# Side-chain choices for a nanobody against a clostridial DUF6922 protein

The nanobody covers a largely helical surface of a DUF6922 domain-containing protein from Clostridia, where aromatic and aliphatic side chains lie among polar and charged ones. Every structure and effect described here comes from computational prediction, not from measurement.

Target sequence: MKLPEDFKILFKNYNFEMLDTEKHKELIIKTVLANGNWEHIEKLFTFYSSNEIKDVFLKDFYGARELPIPTIYLWGSIFLDEKEYWEYRNMRSKMNLVEKWKQTRKIHK

Starting nanobody: QLQLVESGGGLVQAGGSMRLSCAASRNYSLVIYGWHRQAPGKQRELVAKIFLTHTNYADSVKGRFTISRDNTKNTVYLQMNSLKVEDTAVYYCAANILYDPELYWGQGTQVTVSS

Folding the sequences together gives this model.
Amino acid sequence: MKLPEDFKILFKNYNFEMLDTEKHKELIIKTVLANGNWEHIEKLFTFYSSNEIKDVFLKDFYGARELPIPTIYLWGSIFLDEKEYWEYRNMRSKMNLVEKWKQTRKIHK
Amino acid sequence: QLQLVESGGGLVQAGGSMRLSCAASRNYSLVIYGWHRQAPGKQRELVAKIFLTHTNYADSVKGRFTISRDNTKNTVYLQMNSLKVEDTAVYYCAANILYDPELYWGQGTQVTVSS
């Protein structure tokens, strides 16, 4: 099945007319979760079940982790169990402190 | 402007059951509803949350509590079974509408579990 034209803005680097909701499911879901507005997100949930969307999110999270940090903050809060989400957020917080500490040491040294 | 009104709290014996309700003033398709609780001298903690059919629970309540949503009534429920004295807290309903930075809270309902 083809995507509606209002999605075309999200796929400028692709041949939009060749995108198929079954063949390109992972690409479509990841791109819309990363870059879509709320109307794109609402329509995404009409094309795919919430479990299909969750499965693609989890595959990325436990795999290459190509989704942007803001996307992971939002959708991780929904699709990850609470313990795993908290572990992710804590790891992110520790990384931010290390970067701040490195910048502080550069200034003082 | 989303308003949340909790009901159903009160006094219950340990081992008993109680159902909390949270009525939402508007219907949103993409919204995270949650139940949080705050015991005396403790920080507020997430108990359960629901988005569409996806639910998450704190470890301390898994298997005892069930969150559910009735979209026709714009109401979220927390069914609490096998209640323990440590479940005593003020329970708050919360909502986060996706792509809205504001988090909405109810005024809370007291749950007291006696031994």

Residues are numbered sequentially along each chain, without an antibody numbering scheme. All mutations are in the nanobody, and target residues are always identified as such. Each mutant is built on and compared with the reference, the best design so far, beginning with the starting nanobody.

## 1. Leu30→Tyr and Phe51→Asp

With Leu30→Tyr in CDR1 and Phe51→Asp in CDR2, predicted affinity is far lower. In the reference, Leu30 rests against target Ile41 and Glu42, and Phe51 against target Phe45, Trp75 and Ile78. The mutant cannot be placed reliably on the target. A carboxylate probably suits that nonpolar patch poorly, although the bulkier tyrosine may share the blame.

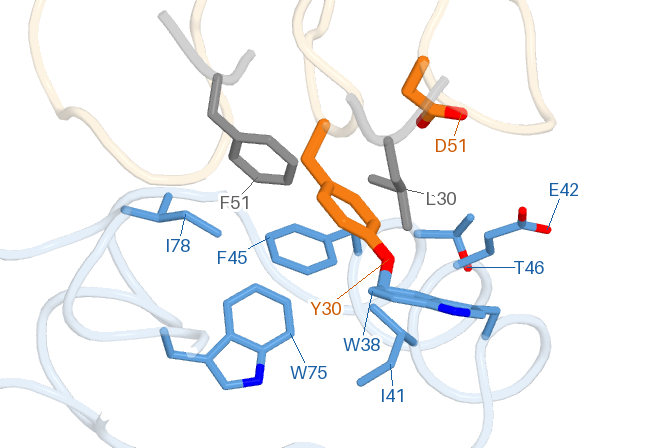
Leu30→Tyr and Phe51→Asp, with old side chains in gray, new ones in orange, and target residues including Ile41, Glu42, Phe45 and Trp75 in blue. Only one of the repeated predictions is pictured each time, with dashes for its possible hydrogen bonds; the text follows the consensus of the predictions, so the two can differ.

## 2. His54→Met and Asn56→His

The CDR2 pair His54→Met and Asn56→His is predicted to be harmful. His54 hydrogen-bonds to target Ser50 and touches target Asn51, Lys54 and Phe79, while Asn56 bonds to the backbone of target Ile78. Losing these polar contacts could explain the decline, but the mutant's binding geometry is uncertain.

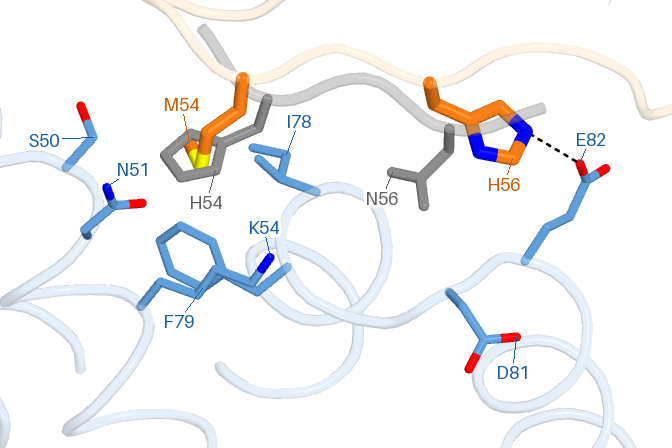
His54→Met and Asn56→His near target Ser50, Asn51, Lys54, Ile78 and Phe79.

## 3. Ile32→Leu and Phe51→Lys

Combining Ile32→Leu with Phe51→Lys has a strongly negative predicted effect. Ile32, in CDR1, joins Phe51 in covering target Ile78. No dependable model of the new complex emerges. Lysine plausibly brings a charge where an aromatic ring fits better, though its effect cannot be separated from the altered branching at position 32.

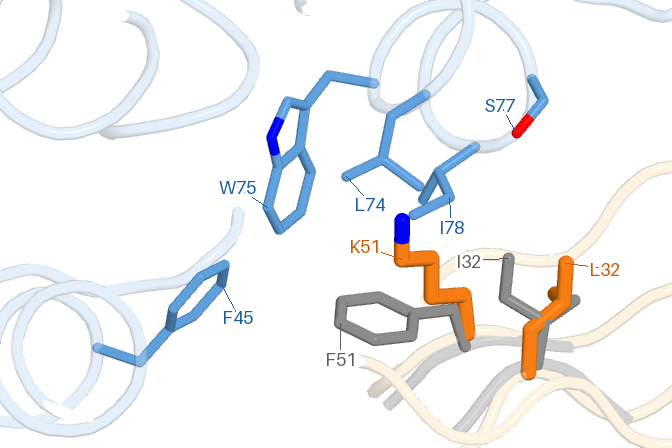
Ile32→Leu and Phe51→Lys, laid onto the reference pose, with target Phe45, Trp75 and Ile78.

## 4. Lys49→Thr and Leu52→Phe

Lys49→Thr and Leu52→Phe, both in CDR2, leave predicted affinity much lower. Lys49 forms a salt bridge with target Glu82 and a hydrogen bond to the backbone of target Ser77, and Leu52 leans on target Phe45. Threonine is uncharged and probably too short to replace lysine, while phenylalanine may crowd its neighbor. The mutant's placement is too uncertain to check either idea.

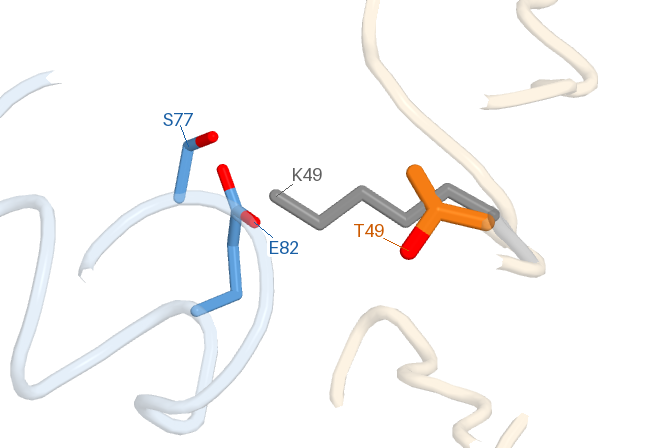
Lys49→Thr, superimposed on the reference pose, with target Ser77 and Glu82.

## 5. Phe51→Tyr and Leu52→Phe

For Phe51→Tyr together with Leu52→Phe, the predicted effect is negative. Both original side chains meet target Phe45. The added hydroxyl and the larger ring may be hard to accommodate in this hydrophobic area, but there is no trustworthy pose to show it.

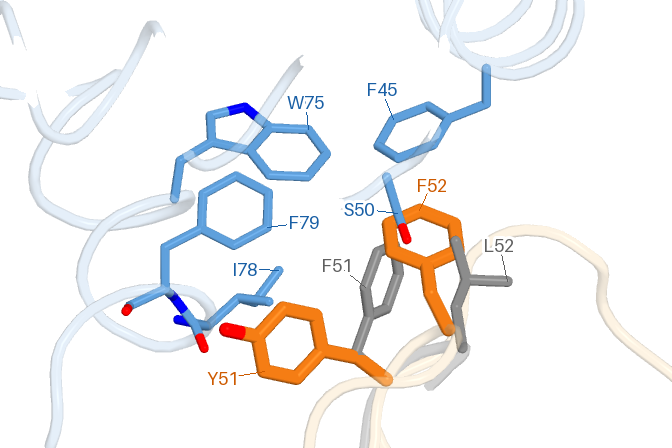
Phe51→Tyr and Leu52→Phe, overlaid on the reference pose, with target Phe45, Trp75 and Ile78.

## 6. Thr53→Asp

Thr53→Asp in CDR2 is predicted to be helpful. Threonine only grazes target Ser50, whereas aspartate hydrogen-bonds to it. A carboxylate is a good hydrogen-bond acceptor, so it likely turns a marginal contact into a useful one. In CDR3, Tyr99 also gains a bond to the backbone of target Gly36. This mutant becomes the reference.

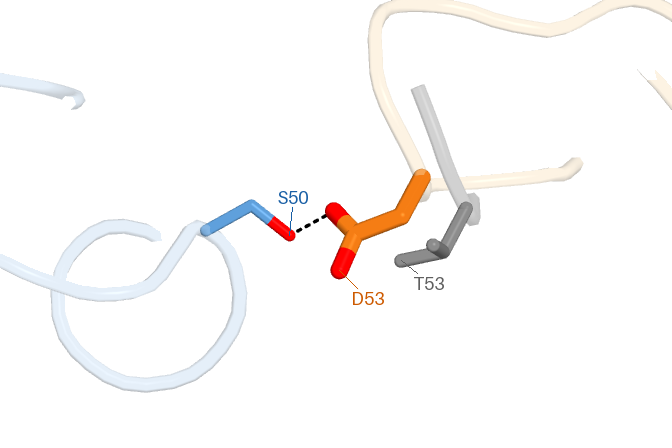
Thr53→Asp beside target Ser50.

## 7. Leu52→Ile and Tyr99→Phe

With Leu52→Ile and Tyr99→Phe, predicted affinity is higher. Ile52 keeps the contact with target Phe45. Phe99 lacks the hydroxyl and loses the bond to target Gly36, but it stays against target Trp38 and Leu74 and also reaches target Ile41. In CDR1, Ser29 settles against target Glu42. Better nonpolar fit is a possible cause, though this pair alone cannot show which mutation matters. Both are carried forward.

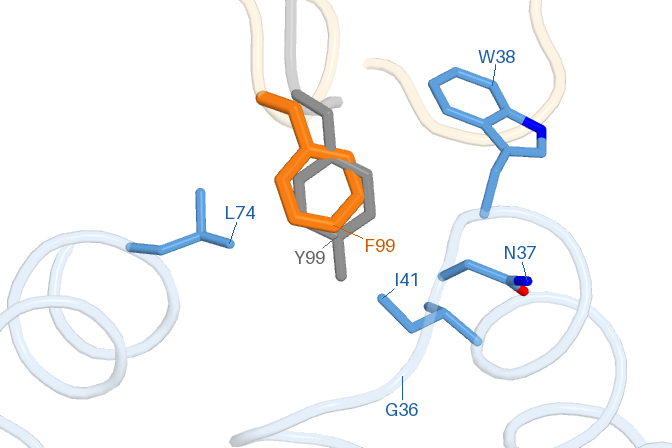
Tyr99→Phe among target Gly36, Trp38, Ile41 and Leu74.

## 8. Asp53→Asn and Ile97→Val

Asp53→Asn paired with Ile97→Val has a negative predicted effect. Asn53 only brushes target Ser50, and the hydrogen bond is gone. In CDR3, Val97 still contacts target Trp38, as the larger isoleucine does. The lost bond fits the lesson of mutant 6, but the smaller side chain at 97 may also contribute.

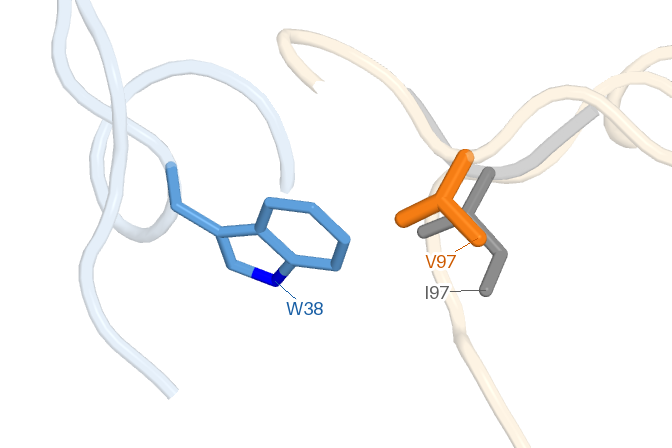
Ile97→Val next to target Trp38.

## 9. Phe99→Tyr

The reversal Phe99→Tyr is predicted to be harmless, with no clear gain either. Tyrosine restores the backbone bond to target Gly36 and keeps the ring's contacts with target Trp38, Ile41 and Leu74. The bond may merely repay the cost of removing water from the hydroxyl. Since either ring serves, Leu52→Ile is the likelier source of the gain in mutant 7. The reference keeps Phe99.

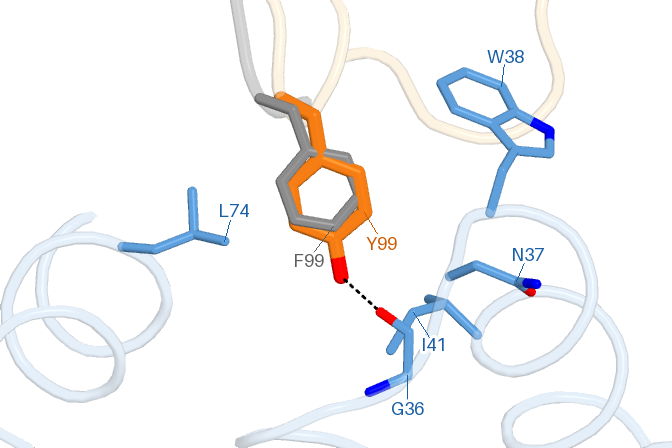
Phe99→Tyr with target Gly36, Trp38, Ile41 and Leu74.

## 10. Leu30→Lys

After Leu30→Lys, predicted affinity is far lower. Leu30 in the current reference nestles among target Trp38, Ile41 and Glu42, while the mutant has no well-defined pose. Although lysine could in principle pair with the glutamate, leucine's nonpolar fit appears to matter more.

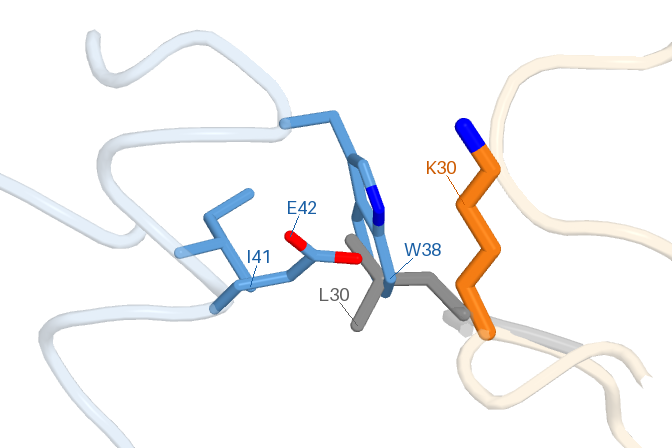
Leu30→Lys beside target Trp38, Ile41 and Glu42.

## 11. Leu30→Ile

Leu30→Ile is predicted to be very harmful. The new contacts cannot be assigned with confidence. Isoleucine matches leucine in size and is similarly hydrophobic, but it branches closer to the backbone. This suggests that the site formed by target Trp38, Ile41 and Glu42, or the CDR1 loop itself, needs leucine's particular shape.

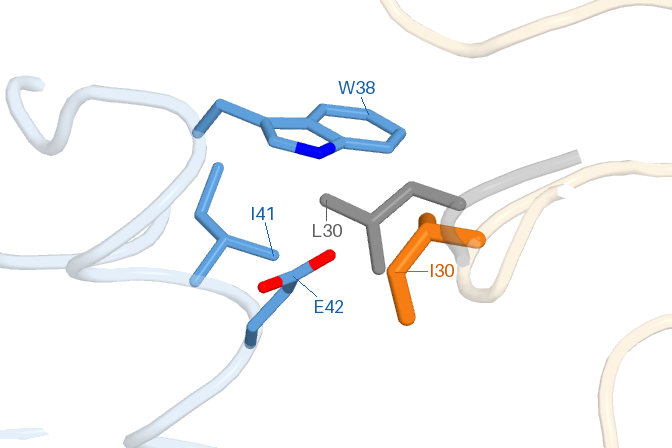
Leu30→Ile with target Trp38, Ile41 and Glu42.

## 12. Ser29→Arg

The predicted effect of Ser29→Arg is negative. Serine lies against target Glu42 and hydrogen-bonds to it and to target Trp38. Arginine loses these bonds and makes only glancing contact with target Glu42 and Thr46. A short polar group seems to suit this spot better than a long one, even one of complementary charge.

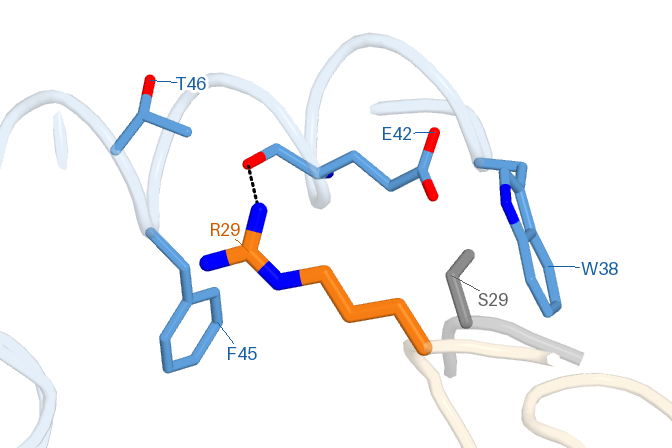
Ser29→Arg near target Trp38, Glu42, Phe45 and Thr46.

## 13. His54→Val and Leu103→Glu

Together, His54→Val and Leu103→Glu have a positive predicted effect. In the reference, histidine contacts target Lys54, Ile78 and Phe79. Valine keeps only the hydrophobic partners, and nearby Asn56 regains its bond to the backbone of target Ile78. Position 103 in CDR3 has no persistent target contact before or after. The contacts thus point toward valine, but neither mutation is tested alone. Both enter the reference.

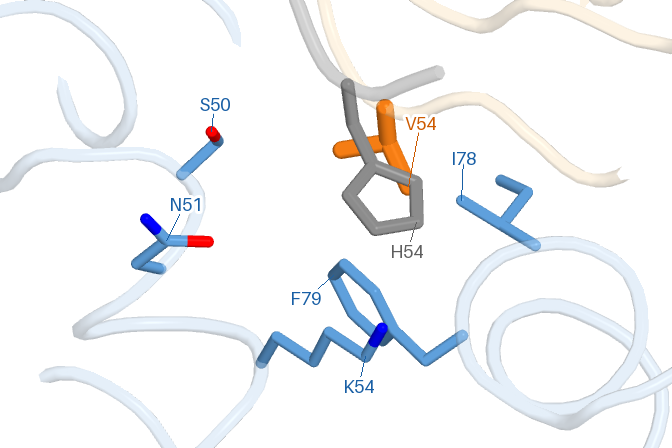
His54→Val with target Ser50, Lys54, Ile78 and Phe79.

## 14. Ser29→Tyr

Ser29→Tyr gives lower predicted affinity. The ring still touches target Glu42, but serine's hydrogen bonds to target Trp38 and Glu42 disappear. As with arginine, the polar group probably sits too far from the backbone to make them.

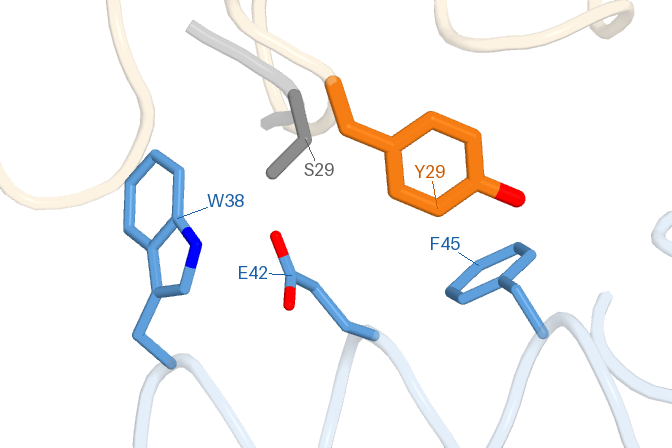
Ser29→Tyr beside target Trp38, Glu42 and Phe45.

## 15. Leu30→Trp and Asn56→Trp

Introducing Leu30→Trp and Asn56→Trp is predicted to be severely harmful. The modelled complex is unreliable. One indole may overfill leucine's site beside target Trp38 and Ile41, and the other may disrupt the backbone bond to target Ile78.

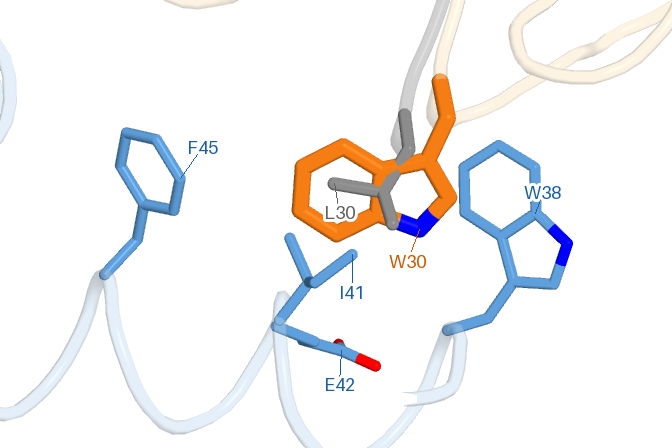
Leu30→Trp among target Trp38, Ile41, Glu42 and Phe45.

## 16. Leu30→Asn and Asn56→Val

With Leu30→Asn and Asn56→Val, predicted affinity is much lower. Asn30 retains contact with target Trp38 but loses target Ile41 and Glu42. Val56, whose side chain cannot hydrogen-bond, only skims target Ile78 and Leu80.

The changes also spread. Ser29 no longer nestles against target Glu42, Ile97 leaves target Trp38, and Leu98 leaves target Ile41, while Phe51 and Leu98 now touch target Trp38. This suggests that the interface shifts as a whole.

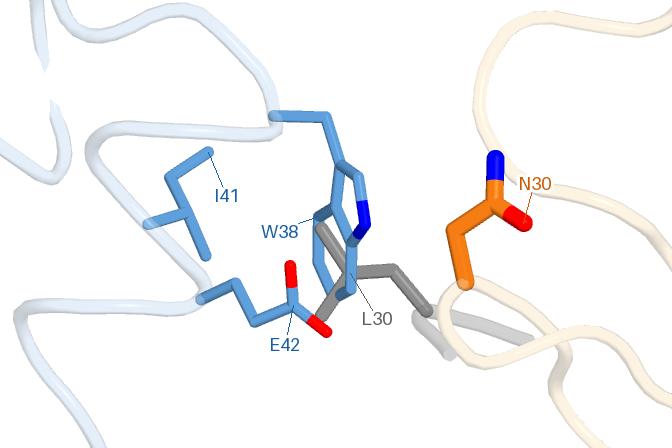
Leu30→Asn near target Trp38, Ile41 and Glu42.

## 17. Leu30→Met and Leu98→Met

For Leu30→Met with Leu98→Met, the predicted effect is strongly negative. Met30 touches the same target residues as leucine. In CDR3, Met98 keeps target Leu74 and Trp75 but loses target Ile41. Ser29 also loses its bond to target Trp38 and its close fit against target Glu42. Flexible methionines may fill these sites less snugly than branched leucines, although the modest contact changes only partly explain so large a drop.

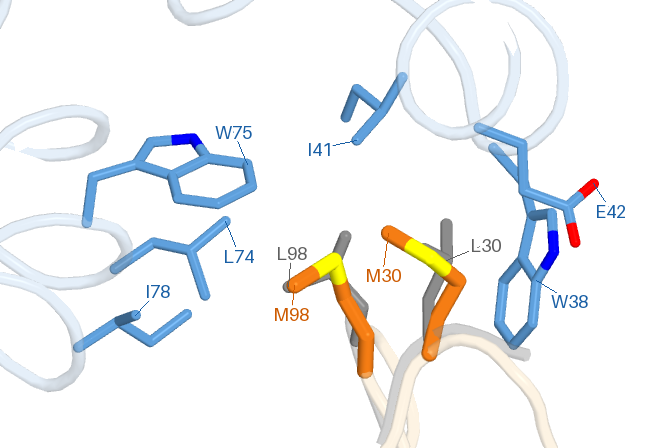
Leu30→Met and Leu98→Met with target Trp38, Ile41, Glu42, Leu74 and Trp75.

## The resulting design

Mutant 13 is the best overall, with far higher predicted affinity than the starting nanobody. It carries Leu52→Ile, Thr53→Asp, His54→Val, Tyr99→Phe and Leu103→Glu.

Final nanobody: QLQLVESGGGLVQAGGSMRLSCAASRNYSLVIYGWHRQAPGKQRELVAKIFIDVTNYADSVKGRFTISRDNTKNTVYLQMNSLKVEDTAVYYCAANILFDPEEYWGQGTQVTVSS

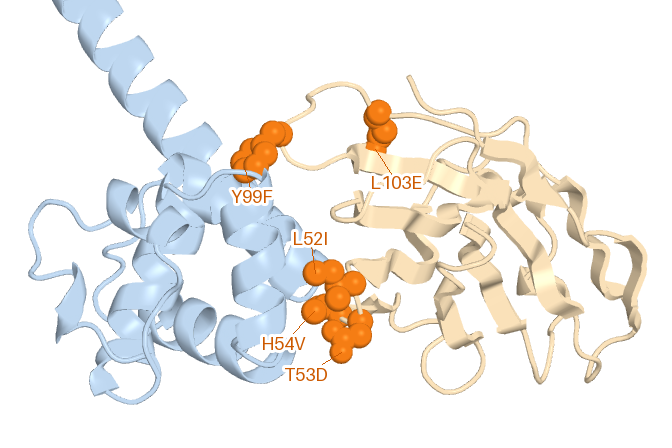
The whole final complex, with the target in pale blue, the nanobody in pale orange, and side chains that differ from the start as orange spheres.

## What this target wants from a binder

The predictions favor a closely fitted hydrophobic center. Leu30, Ile97, Leu98 and Phe99 together cover target Trp38, Ile41, Leu74 and Trp75, while Ile32, Phe51, Ile52 and Val54 cover the patch around target Phe45, Ile78 and Phe79. Position 30 strongly prefers leucine, even over isoleucine, whereas position 99 accepts phenylalanine or tyrosine. Isoleucine appears preferable at 52. Phenylalanine at 51, valine at 54 and leucine at 98 are supported only by paired mutations.

Around that center, the models favor polar side chains with the right reach: a small serine at 29 for target Trp38 and Glu42, aspartate at 53 for target Ser50, and asparagine at 56 for the backbone of target Ile78. Lys49 and the framework residue Asp59 form salt bridges with target Glu82 and Lys83, respectively, although Asp59 is never varied.

The predictions argue against replacing Leu30, lengthening the side chain at 29, or giving up the carboxylate at 53. Less directly, they also discourage placing a charge at 51 or removing the polar contacts of Lys49 and Asn56.